# A minibinder against coproporphyrin ferrochelatase

The starting design was an 82-residue minibinder that laid its first helix and several strands against a largely helical patch of coproporphyrin ferrochelatase from Cytophagales.

Target sequence, possibly one domain of the protein: MEIVRTWQTIPGIQFVSRFVEDELYLQTLVEVARPYVQKQAWDHYLFSYHGVPERQIYKGSCGDYCKINATCCATYTPQNQHCYRAQCFYNSRLLGERLGLRPDQYTTCFQSRLGKDPWIQPYADDLIRQLPKEGKKKVLAFSPAFVSDCLETTVEVGEAFKEVFLEHGGEQWELVPSLNVHPLWVKCLQEMVLRRSGN

Starting design: MERLYVIKETFKKLLRALIKRYENNPGYDEEILKELKEILDELDSSDEDYNHSIIFDDDKGEAILEISNPDVVQRARLRKRR

This is the structural model for those sequences.
């Protein structure tokens, strides 16, 4: 496992909008996830993305359409297609559909909140404490926008969230690995590079 | 401009795939191929730690493969043939 060093930029903070619905990216995520999904019956699926302060969403390309923490991200439209929060919810829906999940089986959430300023919701740290109380004791977690293993995946989601989840009555917690060096992911990157550079 | 970070081994596999594509495709810019090979050679021969980035500049229609650390930046710039 290769850990991103502290002076390197953390992968996933800059979630690339083009990957949210890219066929090869989604296929790679599903292929990596399949043995984990099939390992046992899971009570719930958690799609965790890096959070940002709410003020960054208001400053983004969403304009007057964004009602942040309301239902505006429930659909993906020309008005919100450049909104980070909407992209995360849409990515989760596409993954959930390809994994055969009903909408009530998964939750989109945001990790890595700092301080007390409002950040985009739902907060991952709240959910990992609440899910066991709702009877969701076997959870499979995903870090879709973190395409390489890093501190925000292996340590935060894989270890710290697991510890808190189990402490609050959870029974099983696993993290689907990042795409890392998967051949389909490399192919996805190659095709994106060629397409975006006119080749 | 959008930037994607990937791990070293993914970046090297991408470089190899692009190099092979450019070598097999008549009319590709030889300077681009040279730049790609120079980055791969650096990654194969150096003990230095780098960030490995793919940068998309849609305004210019370019993609940039970049390795960087506080002291060094090295790039291959992919753009439409002229």

The binder's L14, L18, I54, F56, A63 and L65 gathered around the target helix carrying L189, M192, V193 and L194. Nearby, binder L4 rested on target V16, F19 and W185, while binder E2 and D58 formed salt bridges with target R18 and R196, respectively. All structures and outcomes here were computed, not measured, and real binding may differ.

## The hydrophobic centre

The candidate bearing L14I was predicted to engage the target less tightly than the starting design. In the binder's first helix, leucine had reached target L189 and Q190, whereas isoleucine kept only L189. Branching next to the backbone probably suited this site less well, and the swap was dropped.

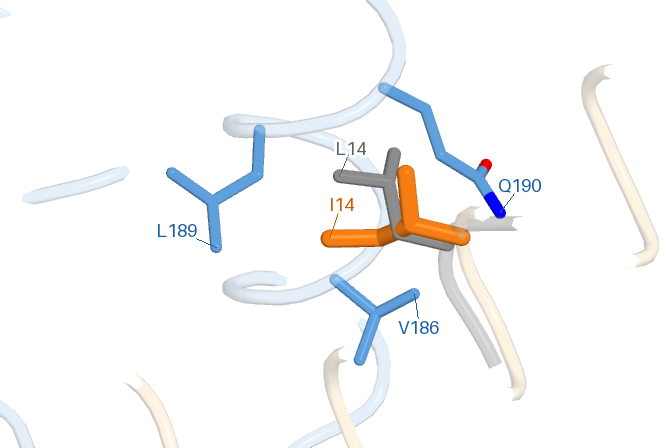
L14I beside target V186, L189 and Q190, with the old side chain gray, the new one orange and target residues blue. Here and below, any dashes link polar atoms that lie close in one sampled model; the text counts only contacts that most of the models share.

The L4E/F56Y candidate looked, in the model, like a worse binder than the start. On the first strand, glutamate abandoned target V16, F19 and W185 for a salt bridge with R18. On the second, tyrosine kept phenylalanine's contacts with target M192, V193 and R196 and added R18. Lost hydrophobic packing was a plausible cause, though neither swap was tested alone.

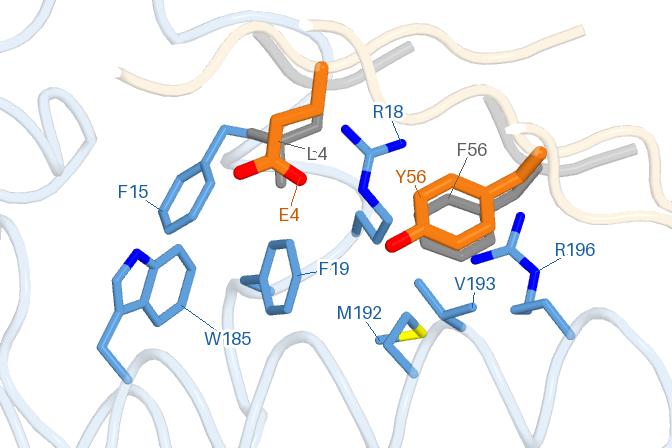
L4E/F56Y among target R18, F19, W185, M192, V193 and R196.

## The rim and the binder's tail

With E9M/K80H, recognition of the target was predicted to deteriorate sharply. Binder E9, in the first helix, had leaned on target V181, and K80, in the tail, had shared a backbone hydrogen bond with target S197. The candidate could not be placed reliably, so contacts offered no explanation.

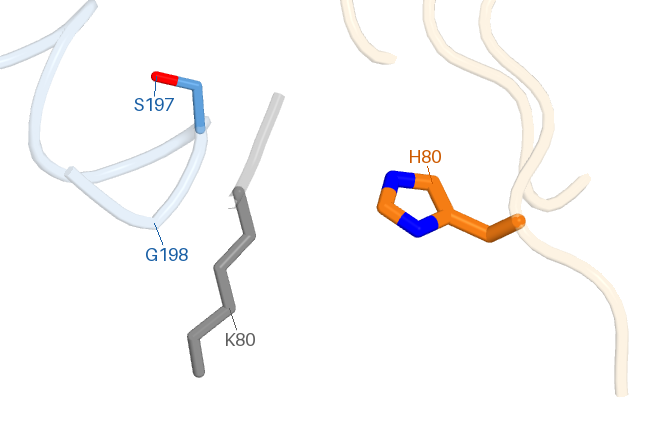
K80H laid onto the earlier design's pose, near target S197 and G198.

With E2N/K80Q, the binder was expected to bind about as tightly as before. Asparagine lay against target Q14 and R18 without the old salt bridge, but binder D58 now paired with R18, perhaps compensating. Glutamine kept the backbone bond to target S197 and also touched G198. The start remained the best design so far.

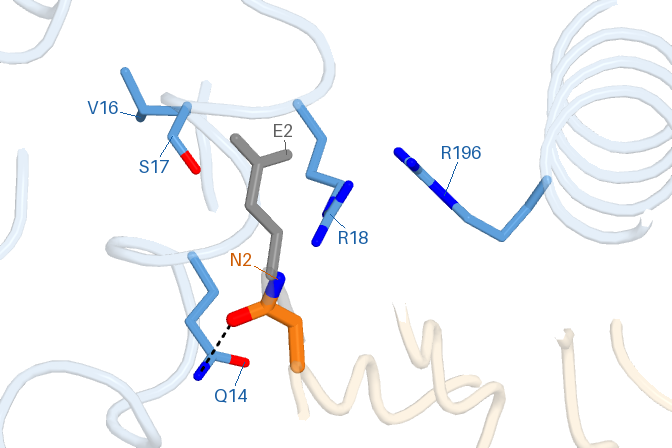
E2N near target Q14, R18 and R196.

In the predictions, R81P appeared to boost binding. This tail arginine had only grazed target N199, and proline merely brushed G198 and N199, so direct contact explained little. Proline restricts the backbone and may have steadied the tail. Elsewhere, binder I7 moved from target N180 to P11, and binder N51 gained a hydrogen bond to the backbone of target T9. R81P was carried forward.

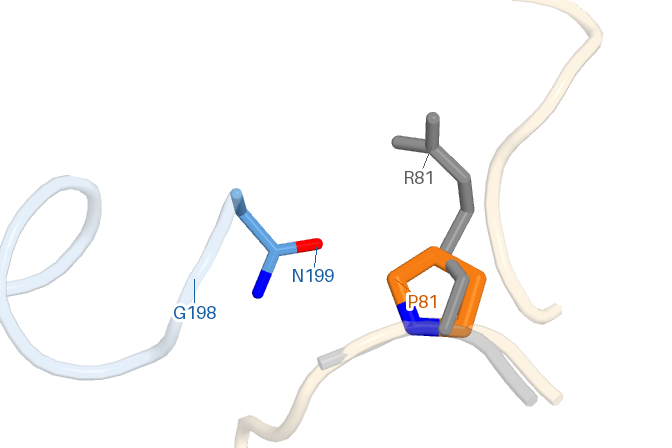
R81P beside target G198 and N199.

## The first strand and an outlying loop

The candidate bearing L4I was predicted to engage the target about as tightly as the R81P design. Leucine had touched target F19 and W185, and isoleucine held only F19. A new backbone hydrogen bond between binder Y5 and target G12 may have offset the loss. The swap was not kept.

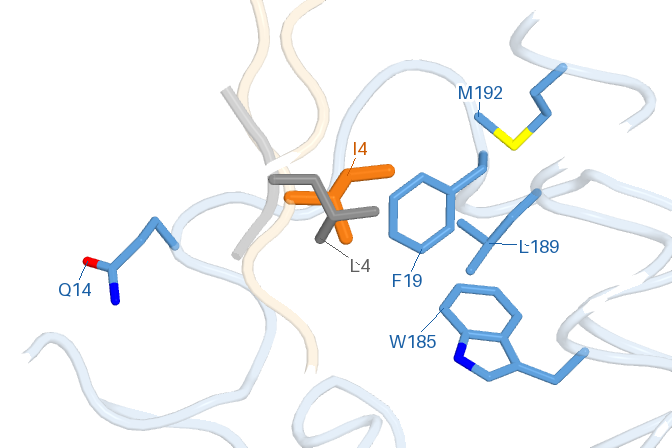
L4I among target Q14, F19, W185, L189 and M192.

The D49V/R79N candidate was modelled as neither a better nor a worse binder than the best design so far. In the binder's loop, valine stayed on target W7 but lost aspartate's salt bridge to R5, which suggested that this pairing mattered little. On the fourth strand, asparagine preserved the hydrogen bond to target N199, which ran through the binder's backbone.

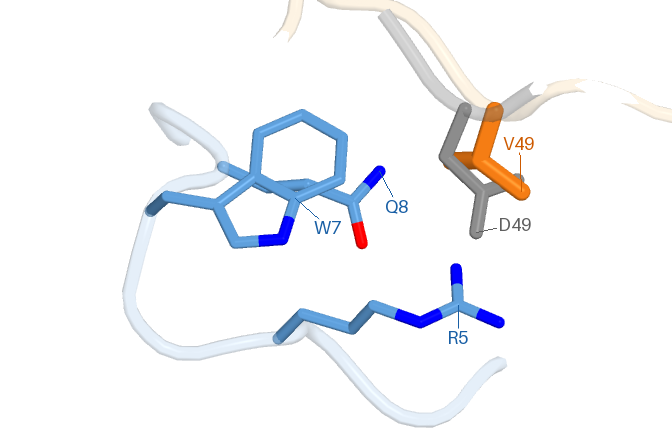
D49V beside target R5, W7 and Q8.

After Y5K, predicted recognition continued essentially unaltered. The first-strand tyrosine had rested on target T9 and made a backbone hydrogen bond to Q14, while lysine only skimmed target V147 and S148. Either the tyrosine's contacts were dispensable, or the return of binder I7 to target N180 helped make up for them.

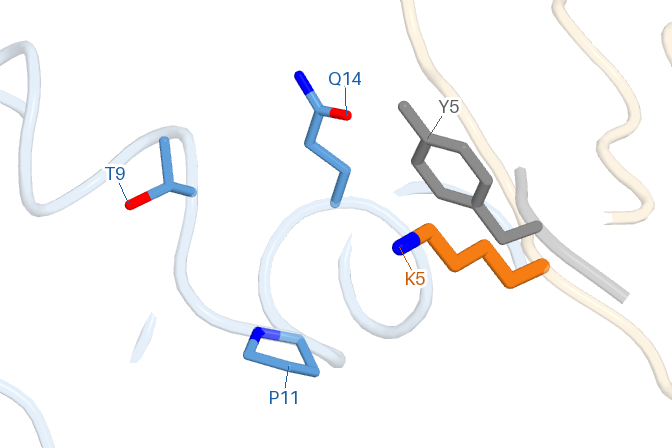
Y5K with target T9, P11 and Q14.

## On and around the target's last helix

With F56E, the binder was expected to bind less tightly. Phenylalanine had covered target M192, V193 and R196. Glutamate kept M192 and formed a salt bridge with target R18, but released V193 and R196, and the binder shifted. The charge pair apparently could not replace a ring spread across the helix.

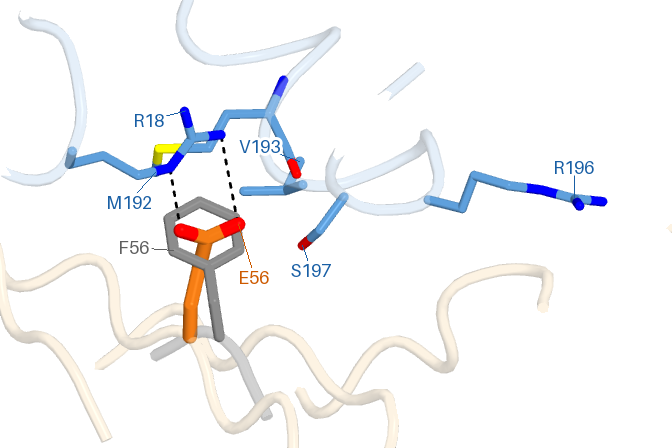
F56E among target R18, M192, V193 and R196.

In the model, L14I/F56M appeared to compromise binding severely. Isoleucine again lost target Q190, while methionine gained target R18 but let go of V193. L14I alone had cost less, so the methionine may have added to the damage, although that earlier candidate lacked R81P.

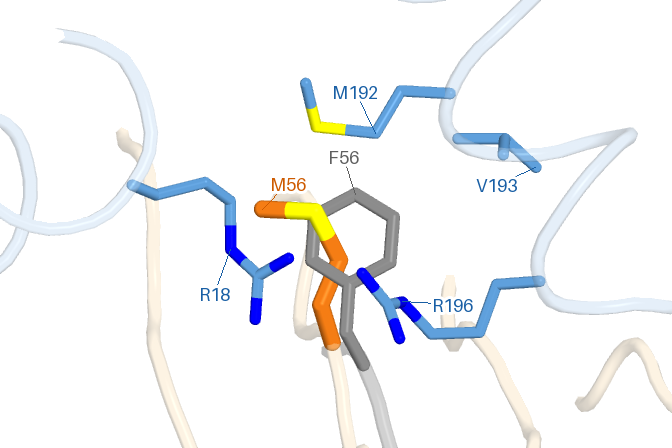
F56M among target R18, M192, V193 and R196.

The candidate bearing D49E/Y50H was predicted to hold the target about as tightly as the best design so far. Out in the loop, glutamate kept target W7 but lost R5, and histidine retained tyrosine's backbone hydrogen bond to target Q8. As with valine at binder position 49, the salt bridge seemed expendable.

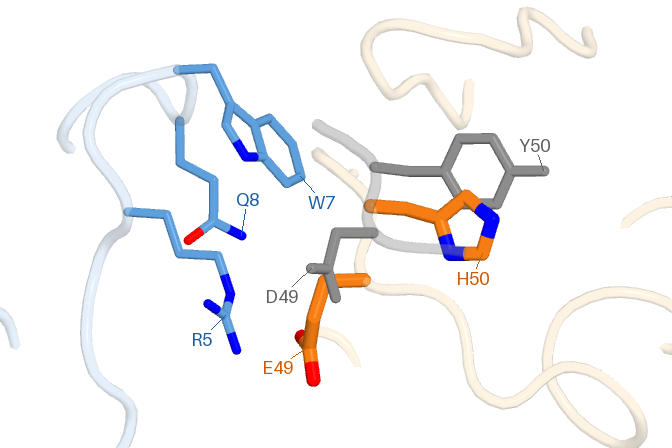
D49E/Y50H beside target R5, W7 and Q8.

The L18H/K80R candidate looked like a worse binder in the predictions. In the first helix, histidine retained leucine's contacts with target V193 and L194 and added Q190, while binder L65 came off V193. The tail arginine kept the backbone bond to target S197 and touched G198, as glutamine had. A polar ring on a hydrophobic surface was therefore the likelier culprit, though it was not isolated.

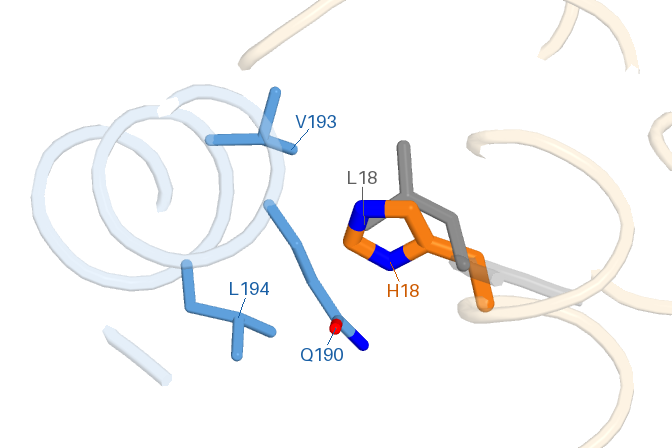
L18H against target Q190, V193 and L194.

With A17I/E62K, recognition was predicted to deteriorate greatly. The first-helix alanine had scarcely reached target Q190, and isoleucine pressed against it. On the third strand, lysine lost glutamate's faint contact with target R196 and S197. The binder shifted, and its E2 lost a salt bridge it had been making with target R196. Added bulk, a positive charge near that arginine, or both could have been responsible.

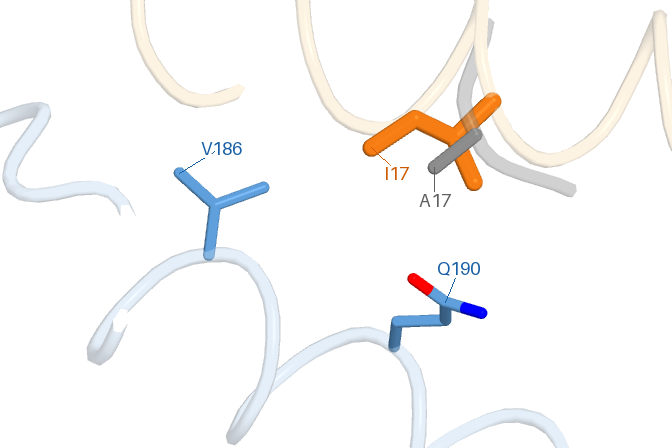
A17I near target V186 and Q190.

With T10K/L14V, both in the first helix, the binder was expected to bind far less tightly. Lysine kept threonine's hydrogen bond to the backbone of target N180 and added packing on N180 and V186. Valine touched target V186 and L189 but missed Q190. That echoed isoleucine at the same position, though the lysine may have shared the blame. The R81P design remained the best so far.

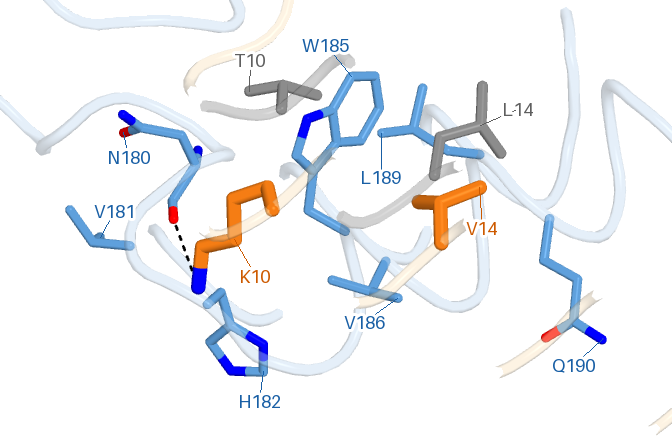
T10K/L14V along target N180, V186, L189 and Q190.

## The first strand and the loop after it

In the predictions, V6I/H52I appeared to boost binding. Valine, in the loop after the first strand, had only brushed target P11 and L189, whereas the longer isoleucine settled onto F15 and L189. Binder I54 also gained target V193, and binder I7 moved to target S148. Position 52, on the binder's second strand, made no lasting target contact before or after. Better hydrophobic filling at position 6 was the natural reading, but the swaps were not separated, and both were carried forward.

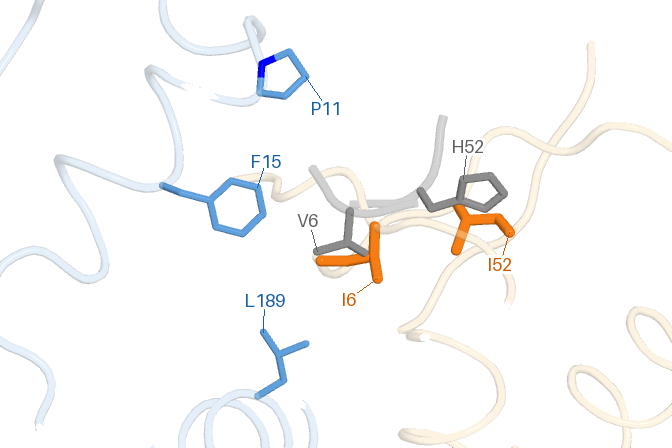
V6I/H52I with target P11, F15 and L189.

The candidate bearing L4I on this new background was predicted to engage the target less tightly than the best design so far. Leucine now lay against target Q14, R18 and F19, while isoleucine touched F15 and F19. Binder I6 lost target F15, and binder I7 lost S148. A previously neutral swap may thus have become costly by disturbing its neighbours' new packing.

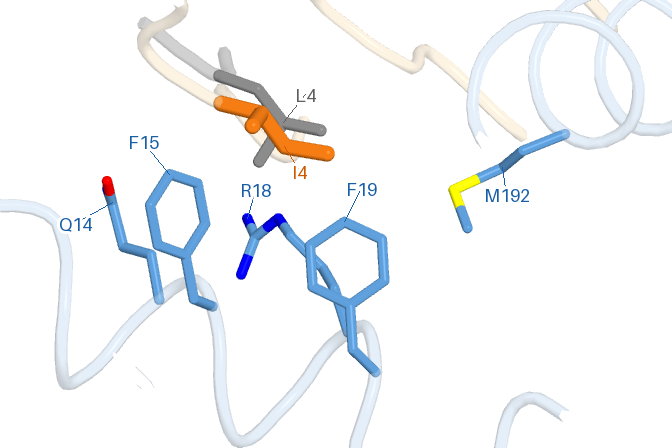
L4I among target Q14, F15, R18 and F19.

The L4I/S45K candidate was modelled as a worse binder than the best design so far. Isoleucine kept target R18 and F19 but lost Q14, and binder position 45, in the second helix, had no stable target contact with either side chain. Binder I6 again came off target F15, supporting the idea that positions 4 and 6 had to fit together.

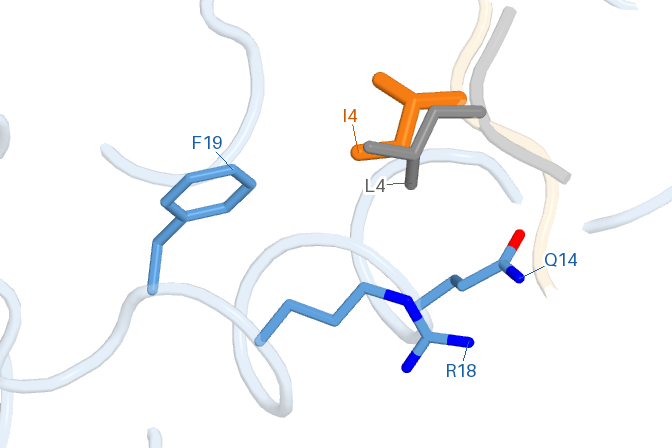
L4I beside target Q14, R18 and F19.

## The whole interface

The best design overall carried V6I/H52I/R81P. It was predicted to bind far better than the start, and its interface was modelled with confidence.

Final design: MERLYIIKETFKKLLRALIKRYENNPGYDEEILKELKEILDELDSSDEDYNISIIFDDDKGEAILEISNPDVVQRARLRKPR

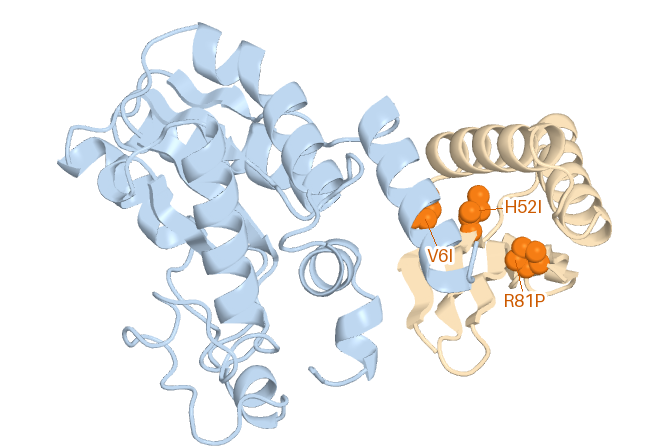
The final complex, with the target pale blue, the binder pale orange and the V6I/H52I/R81P side chains as orange spheres.

The predictions favored close hydrophobic cover of the target's last helix: binder L14 on target L189 and Q190, binder L18 on V193 and L194, and the ring of binder F56 across M192, V193 and R196. Alongside these, they favored leucine at binder position 4 against target F19, and isoleucine at 6, introduced with I52, reaching target F15 and L189. At the rim, binder E2 and D58 paired with the target's arginines, and the tail lay along the target through backbone hydrogen bonds, with proline preferred at 81. Binder positions 2, 5, 49, 50 and 79 tolerated the swaps tried.

The predictions argued against β-branched residues at binder position 14, glutamate at 56, and isoleucine at 4 once I6 and I52 were present. Less certainly, since these swaps came paired, they also disfavored charge at 4, a polar ring at 18, bulk at 17 with lysine at 62, and E9M/K80H. Where hydrophobic packing was traded for a salt bridge to target R18, they favored keeping the packing.